Interviewer: The nanobody covers a largely hydrophobic patch of helices, and the neighbouring C-terminal tail, on a bacterial nucleotidyltransferase.

The target is: MASLARAVERLKAALERPKDEFIRDSAIQRFEFTFELAWKTLKTFLELQGLEARSPRAAIRGAFQVGLLPEDPFWLEMLELRNLTNHTYDEALAERIYAELPKALERFQELLRRLEEPA

The starting binder is: QVQLVESGGGLVQAGGSLRLSCAASGRPFSIVQMGWFRQAPGKERDIVAAIIKASGVAYYADSVKGRFTISRDNAKNTVYLQMNSLKPEDTAVYYCNAIIFSKETFILSASWGQGTQVTVSS

Modelled complex:
Amino acid sequence: MASLARAVERLKAALERPKDEFIRDSAIQRFEFTFELAWKTLKTFLELQGLEARSPRAAIRGAFQVGLLPEDPFWLEMLELRNLTNHTYDEALAERIYAELPKALERFQELLRRLEEPA
Amino acid sequence: QVQLVESGGGLVQAGGSLRLSCAASGRPFSIVQMGWFRQAPGKERDIVAAIIKASGVAYYADSVKGRFTISRDNAKNTVYLQMNSLKPEDTAVYYCNAIIFSKETFILSASWGQGTQVTVSS
């Protein structure tokens, strides 16, 4: 059973390390995995209330609609970054993705906070 | 375990109003959202309205927009559904629902009330 919280911690750990090409590539992989868990969490949230979310885009937009997430365009930008991870053999692209990962970490942490707020 | 108790259902004439209440109690989990679903005979259970605990943002099914209003009292862990301009099509069993996040398992789940009958007559 995968844990979004654990994935977020692993991404954070990679970003706290001195950067080199191996740390950069590890952080991108951890971002990819964390994004997968995040959008699947959004999908489950929507489906528990009978709302369809058949794609990451639909899950993100649905989360905006029901108010689980604020309408933050960076969530859709993260989807684009995730799609670009298939091409990280390109050094310039890998650097571009890596530069956005601190902002991605902030969004994943915000999602966790919204899920974990006490009753 | 979160326990949900609905109240406020009944029989009302078309055009009338009802107010449903749902109180949540039990051991603390993170309640992410509370809401109302309804199920008419022979139909699937459909979302009516929901409200996010943290933000207070409400969601409404298209069929009830402008007629129903969901609200919450955070101090009492209670949500309300004000149903105005009721139509015979609104006749259903109305269920309170809570979407709960477990910090231990990191799993989202739903908890359901027993349901309250709403009947709208012509």

How should we read the results?

Designer: Every structure and outcome here is a computed prediction, with nothing measured experimentally. Numbering is sequential along each chain, not an antibody scheme. Mutated residues always belong to the binder, and the residues they touch to the target.

Interviewer: Take F29L, K53P and L108V. F29 grazes A119, K53 rests against it, and L108 in CDR3 covers T44 and F45. What happens?

Designer: The mutant is far inferior to the start by the score, with no reliable placement. Shortening L108 may uncover F45, though the mutations cannot be separated.

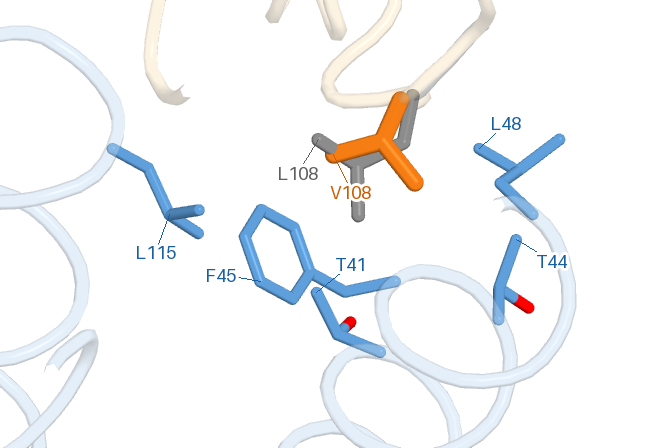
L108V near target T44 and F45, with the old side chain gray, the new orange and the target's residues blue. Throughout, dashed lines are the polar contacts of just the one model drawn; the text counts only contacts that most of the models share.

Interviewer: And S30R, S55A and S109P? S30 in CDR1 hydrogen-bonds to the backbone of L115 and E117; S55 skims G67, and S109 skims L48.

Designer: They are computed to be highly unfavorable, and no clear pose emerges. Arginine may not fit where serine meets the backbone.

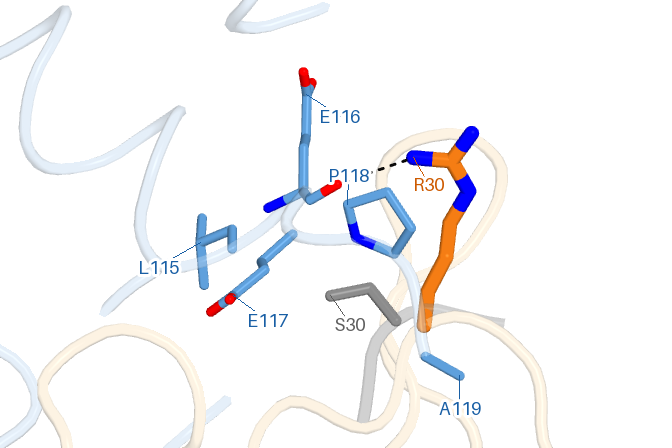
S30R near target L115, E116 and E117.

Interviewer: What about T105E and S109L in CDR3? T105 has no lasting contact, and S109 only brushes L48.

Designer: The score is essentially unchanged, so the start remains the running best. Neither residue gains contact, and binder K103 loses its hydrogen bond to E116 at no evident cost.

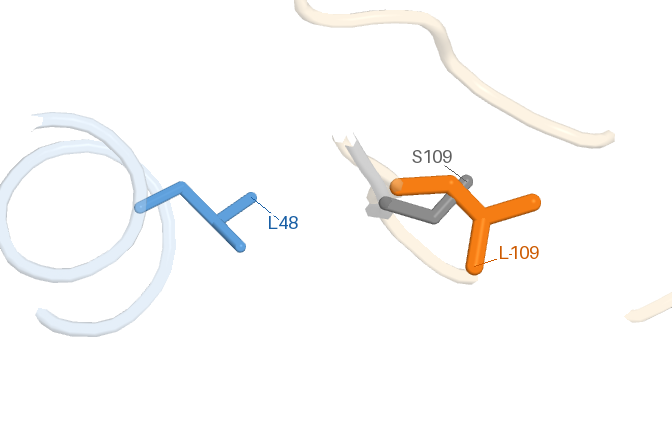
S109L beside target L48.

Interviewer: Next come K53A and A110P. K53 in CDR2 leans on A119, and A110 in CDR3 just reaches L48.

Designer: The pair is predicted to stabilize the complex and becomes the running best. A53 only grazes P118 and A119, while P110 settles against L48. Proline may add hydrophobic contact and stiffen the loop.

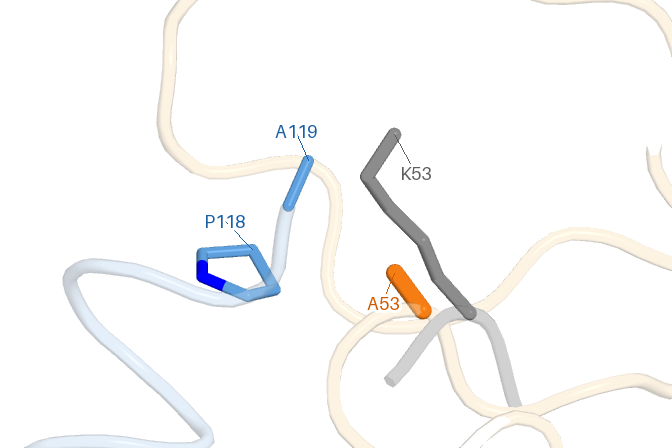
K53A near target P118 and A119.

Interviewer: Then I52L, S55T and F101I? I52 contacts F45, G67 and L68, S55 brushes G67 and R114, and F101 lies against L115 and E116.

Designer: This mutant is superior by the score, and all three carry forward. L52 keeps F45 and L68, T55 presses on R114, and I101 only skims L115. Target E117 gains a salt bridge with binder R72 and a hydrogen bond from the I31 backbone, which may outweigh the lost packing.

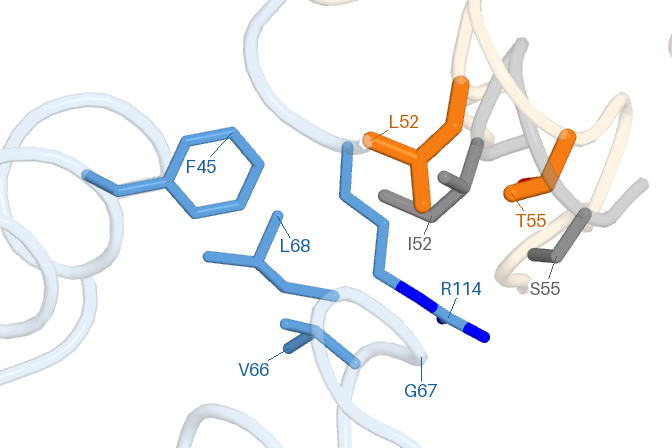
I52L and S55T near target F45, L68 and R114.

Interviewer: How about Y59I, L108I and P110G? The old residues cover V66, the T44 and F45 pair, and L48, respectively.

Designer: They are predicted to destabilize the complex greatly. The binder sits differently, with I59 on L84 and T88 and no steady contact from I108 or G110. Disturbing several anchors together probably undoes the original fit.

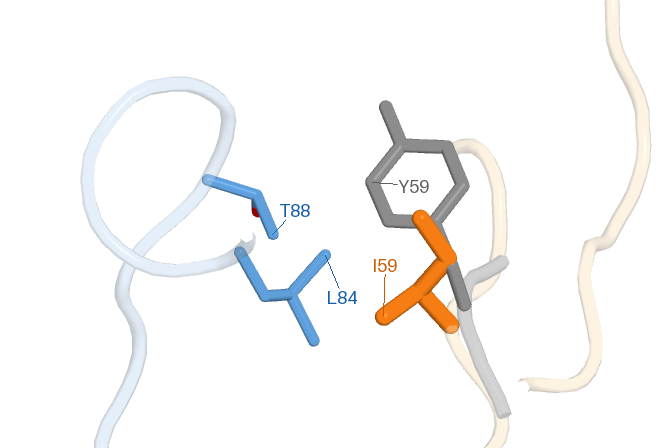
Y59I near target L84 and T88, with the old binder laid onto the new pose.

Interviewer: L52E and F106K? L52 lies on F45 and L68, and F106 on S3, L4, A5, L112 and L115.

Designer: By the score, that is far inferior to the running best, and it has no dependable pose. Both put charges against hydrophobic surface, where shedding water is likely costly.

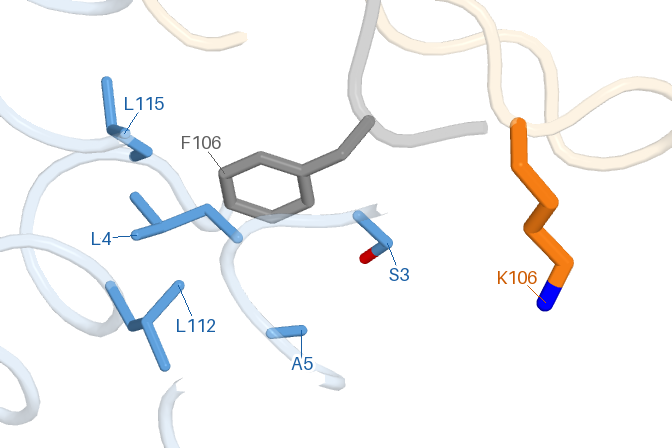
F106K near target L4, A5 and L112, with the mutant laid onto the earlier pose.

Interviewer: Consider Q33M, T105R and S109D. Q33 touches F45 and hydrogen-bonds to Q49; T105 grazes S3, and S109 grazes L48.

Designer: The combination is computed to be very unfavorable, leaving the placement uncertain. One plausible cause is that methionine lacks the amide for that hydrogen bond.

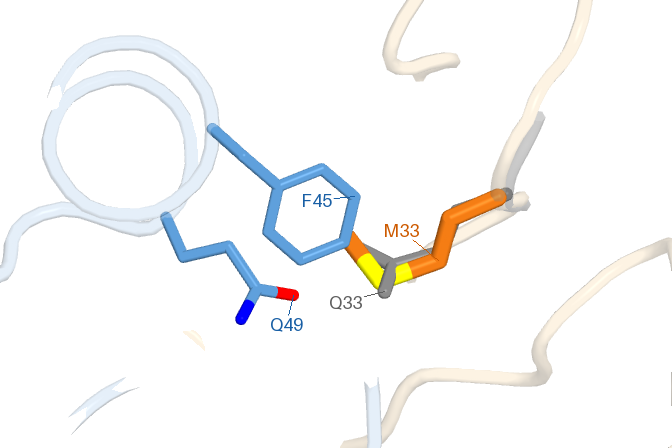
Q33M near target F45 and Q49, with the mutant laid onto the earlier pose.

Interviewer: What of R27Y, I101M, L108M and P110S? R27 forms a salt bridge with E117, I101 skims L115, L108 covers T44 and F45, and P110 meets L48.

Designer: Strong destabilization of the complex is predicted, without a trustworthy pose. Losing the charge pair while loosening CDR3 could explain it.

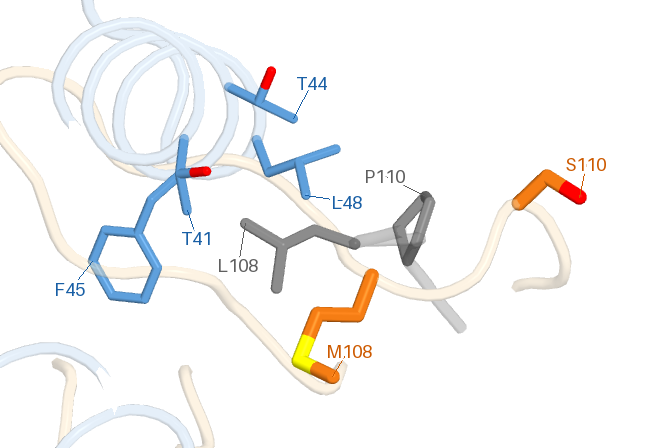
L108M and P110S near target T44, F45 and L48, with the mutant laid onto the earlier pose.

Interviewer: And R27N, I31Q, Y59K and I99T? R27 and the I31 backbone hold E117, Y59 rests on V66, and I99 on F45 and L48.

Designer: That mutant is far inferior by the score and cannot be placed reliably. Three hydrophobic or aromatic residues turn polar and R27's charge disappears, so several losses may add up.

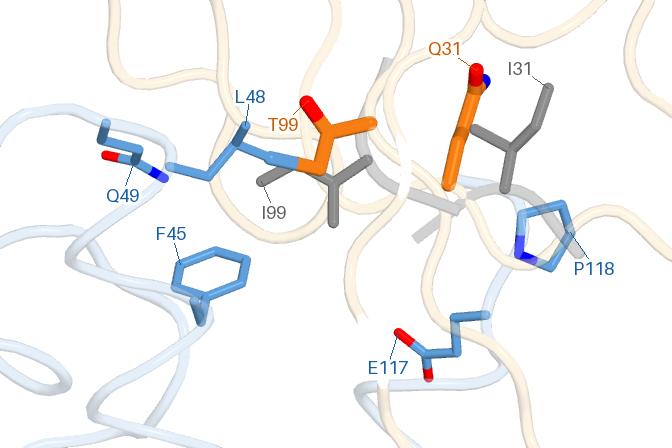
I99T and I31Q near target F45, L48 and E117.

Interviewer: I101V with L108Y? I101 lightly touches L115, and L108 sits over T44 and F45.

Designer: They are computed to be strongly unfavorable, with no convincing pose. Tyrosine may be too bulky against that helix, though valine could contribute.

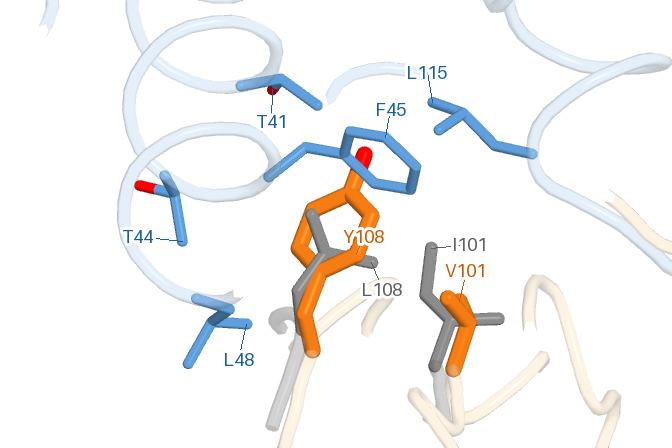
L108Y and I101V near target T44, F45 and L115.

Interviewer: Now P28T, I100L, F106G and I107E. P28 and I100 lack steady contacts, I107 grazes M1, and F106 spans S3, L4, A5, L112 and L115.

Designer: Together they are predicted to stabilize the complex, giving a new running best. G106 merely brushes A2, and the others make no lasting contact. The contacts do not explain the gain.

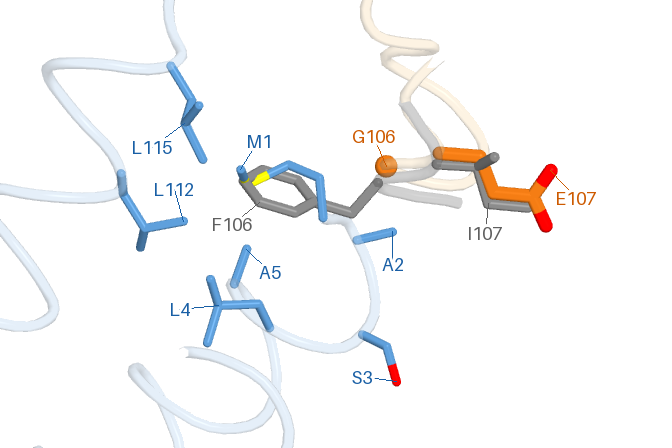
F106G and I107E near target M1 through A5, L112 and L115.

Interviewer: How do S30H, Q33T, T105F and L108H fare? S30 skims E117 and T105 the target's N-terminus; Q33 contacts F45 and Q49, and L108 contacts T44 and F45.

Designer: The mutant is much inferior by the score, its pose unresolved. Threonine may fall short of Q49, and histidine may be too polar for F45.

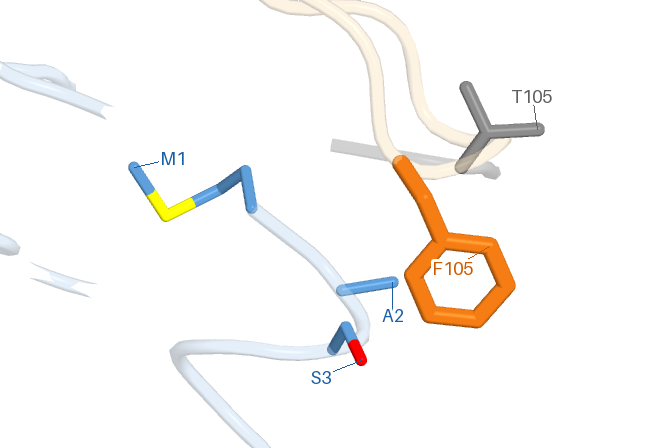
T105F near target M1, A2 and S3, with the mutant laid onto the earlier pose.

Interviewer: R27D, L52N, G106R and P110I? R27 pairs with E117, L52 covers F45 and L68, G106 brushes A2, and P110 meets L48.

Designer: These are predicted to destabilize the complex severely. The pose shifts: D27 loses contact, N52 hydrogen-bonds to the R114 backbone, R106 reaches M1 and A2, and I110 touches L48 and Q49. Binder Q33 loses its bond to Q49. The new contacts apparently cannot replace the old.

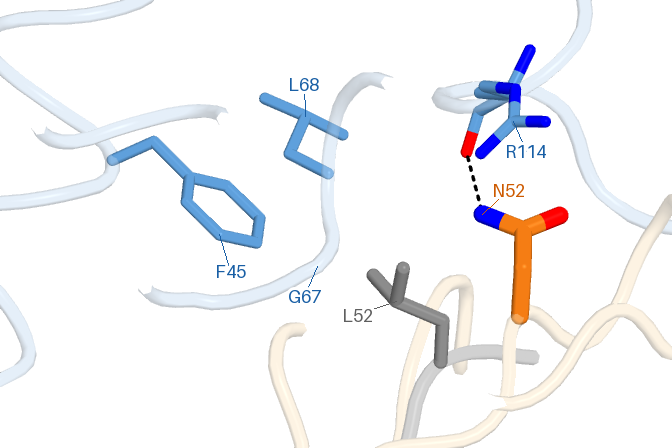
L52N near target F45, L68 and R114.

Interviewer: What about L52V, I99L and G106Q? L52 and I99 share F45, also touching L68 and L48 respectively, while G106 grazes A2.

Designer: The set is computed to be highly unfavorable. L99 keeps both contacts and Q106 gains L4 and A5, but V52 loses F45, and binder I31 loses its bond to E117. Valine may be too short.

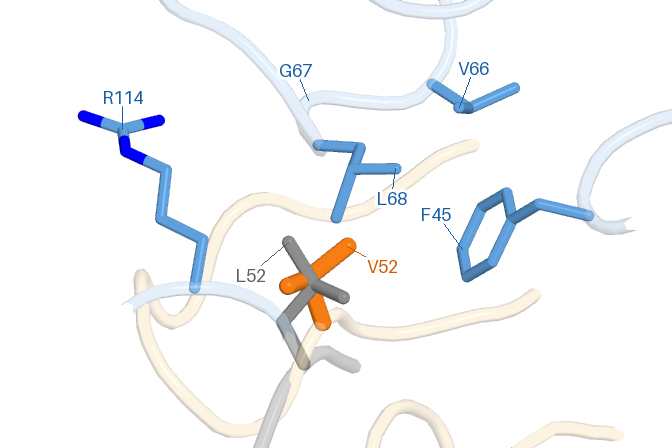
L52V near target F45 and L68.

Interviewer: And R27Y with L52F, where R27 pairs with E117 and L52 covers F45 and L68?

Designer: It is inferior to the running best by the score. F52 adds V66 and G67, but Y27 has no steady partner. The lost salt bridge may outweigh the extra packing.

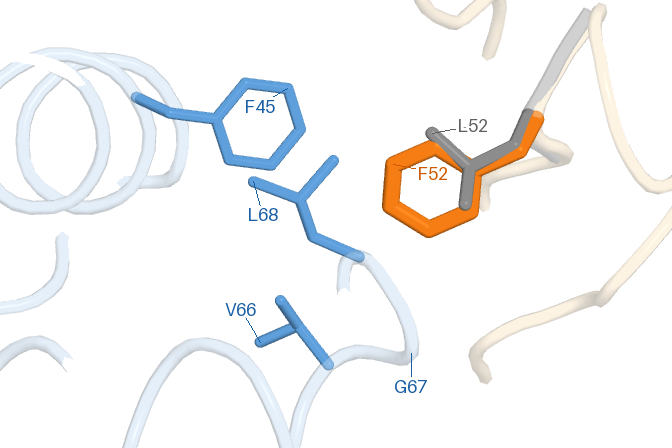
L52F near target F45, V66, G67 and L68.

Interviewer: Take F29Y, A53K, G106M and S109G. The old residues lightly touch E117, P118, A2 and L48, in that order.

Designer: They are computed to be unfavorable. M106 rests on S3 and the other contacts stay faint, so the cause is unclear.

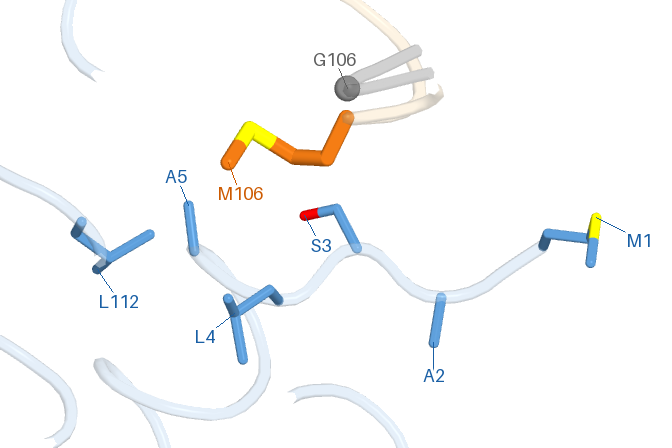
G106M near target A2 and S3.

Interviewer: Which design is best overall?

Designer: The one carrying K53A, A110P, I52L, S55T, F101I, P28T, I100L, F106G and I107E. It is far superior to the start by the score, with a confidently predicted interface.

Its sequence is: QVQLVESGGGLVQAGGSLRLSCAASGRTFSIVQMGWFRQAPGKERDIVAAILAATGVAYYADSVKGRFTISRDNAKNTVYLQMNSLKPEDTAVYYCNAILISKETGELSPSWGQGTQVTVSS

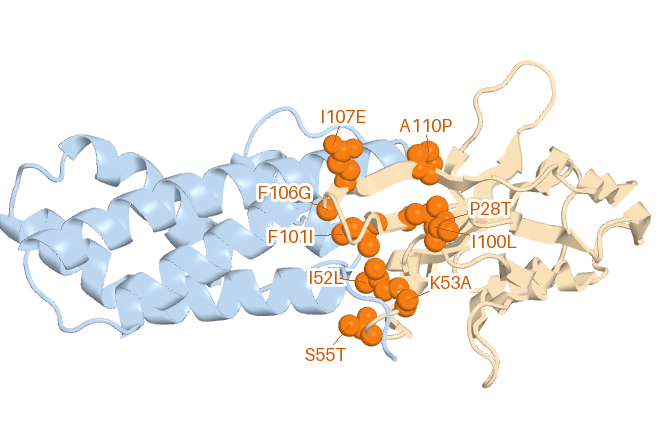
The final complex, target pale blue and binder pale orange, with side chains that differ from the start as orange spheres.

Interviewer: So what does this target want from a binder?

Designer: The predictions favor medium-sized aliphatic side chains around target F45, supplied by binder V32, L52, I99 and L108. Around them, binder P110 covers L48, I101 meets L115, Y59 lies on Q65 and V66, and A54 and T55 rest on R114. They also favor specific polar partners: binder Q33's amide for Q49, and R27's positive charge and I31's backbone for E117.

Mutants that replace R27, Q33 or L108, or make position 52 polar or shorter, all score worse, whereas a large side chain at 106 appears dispensable. Since the mutations always come in groups, each single-position preference remains an inference.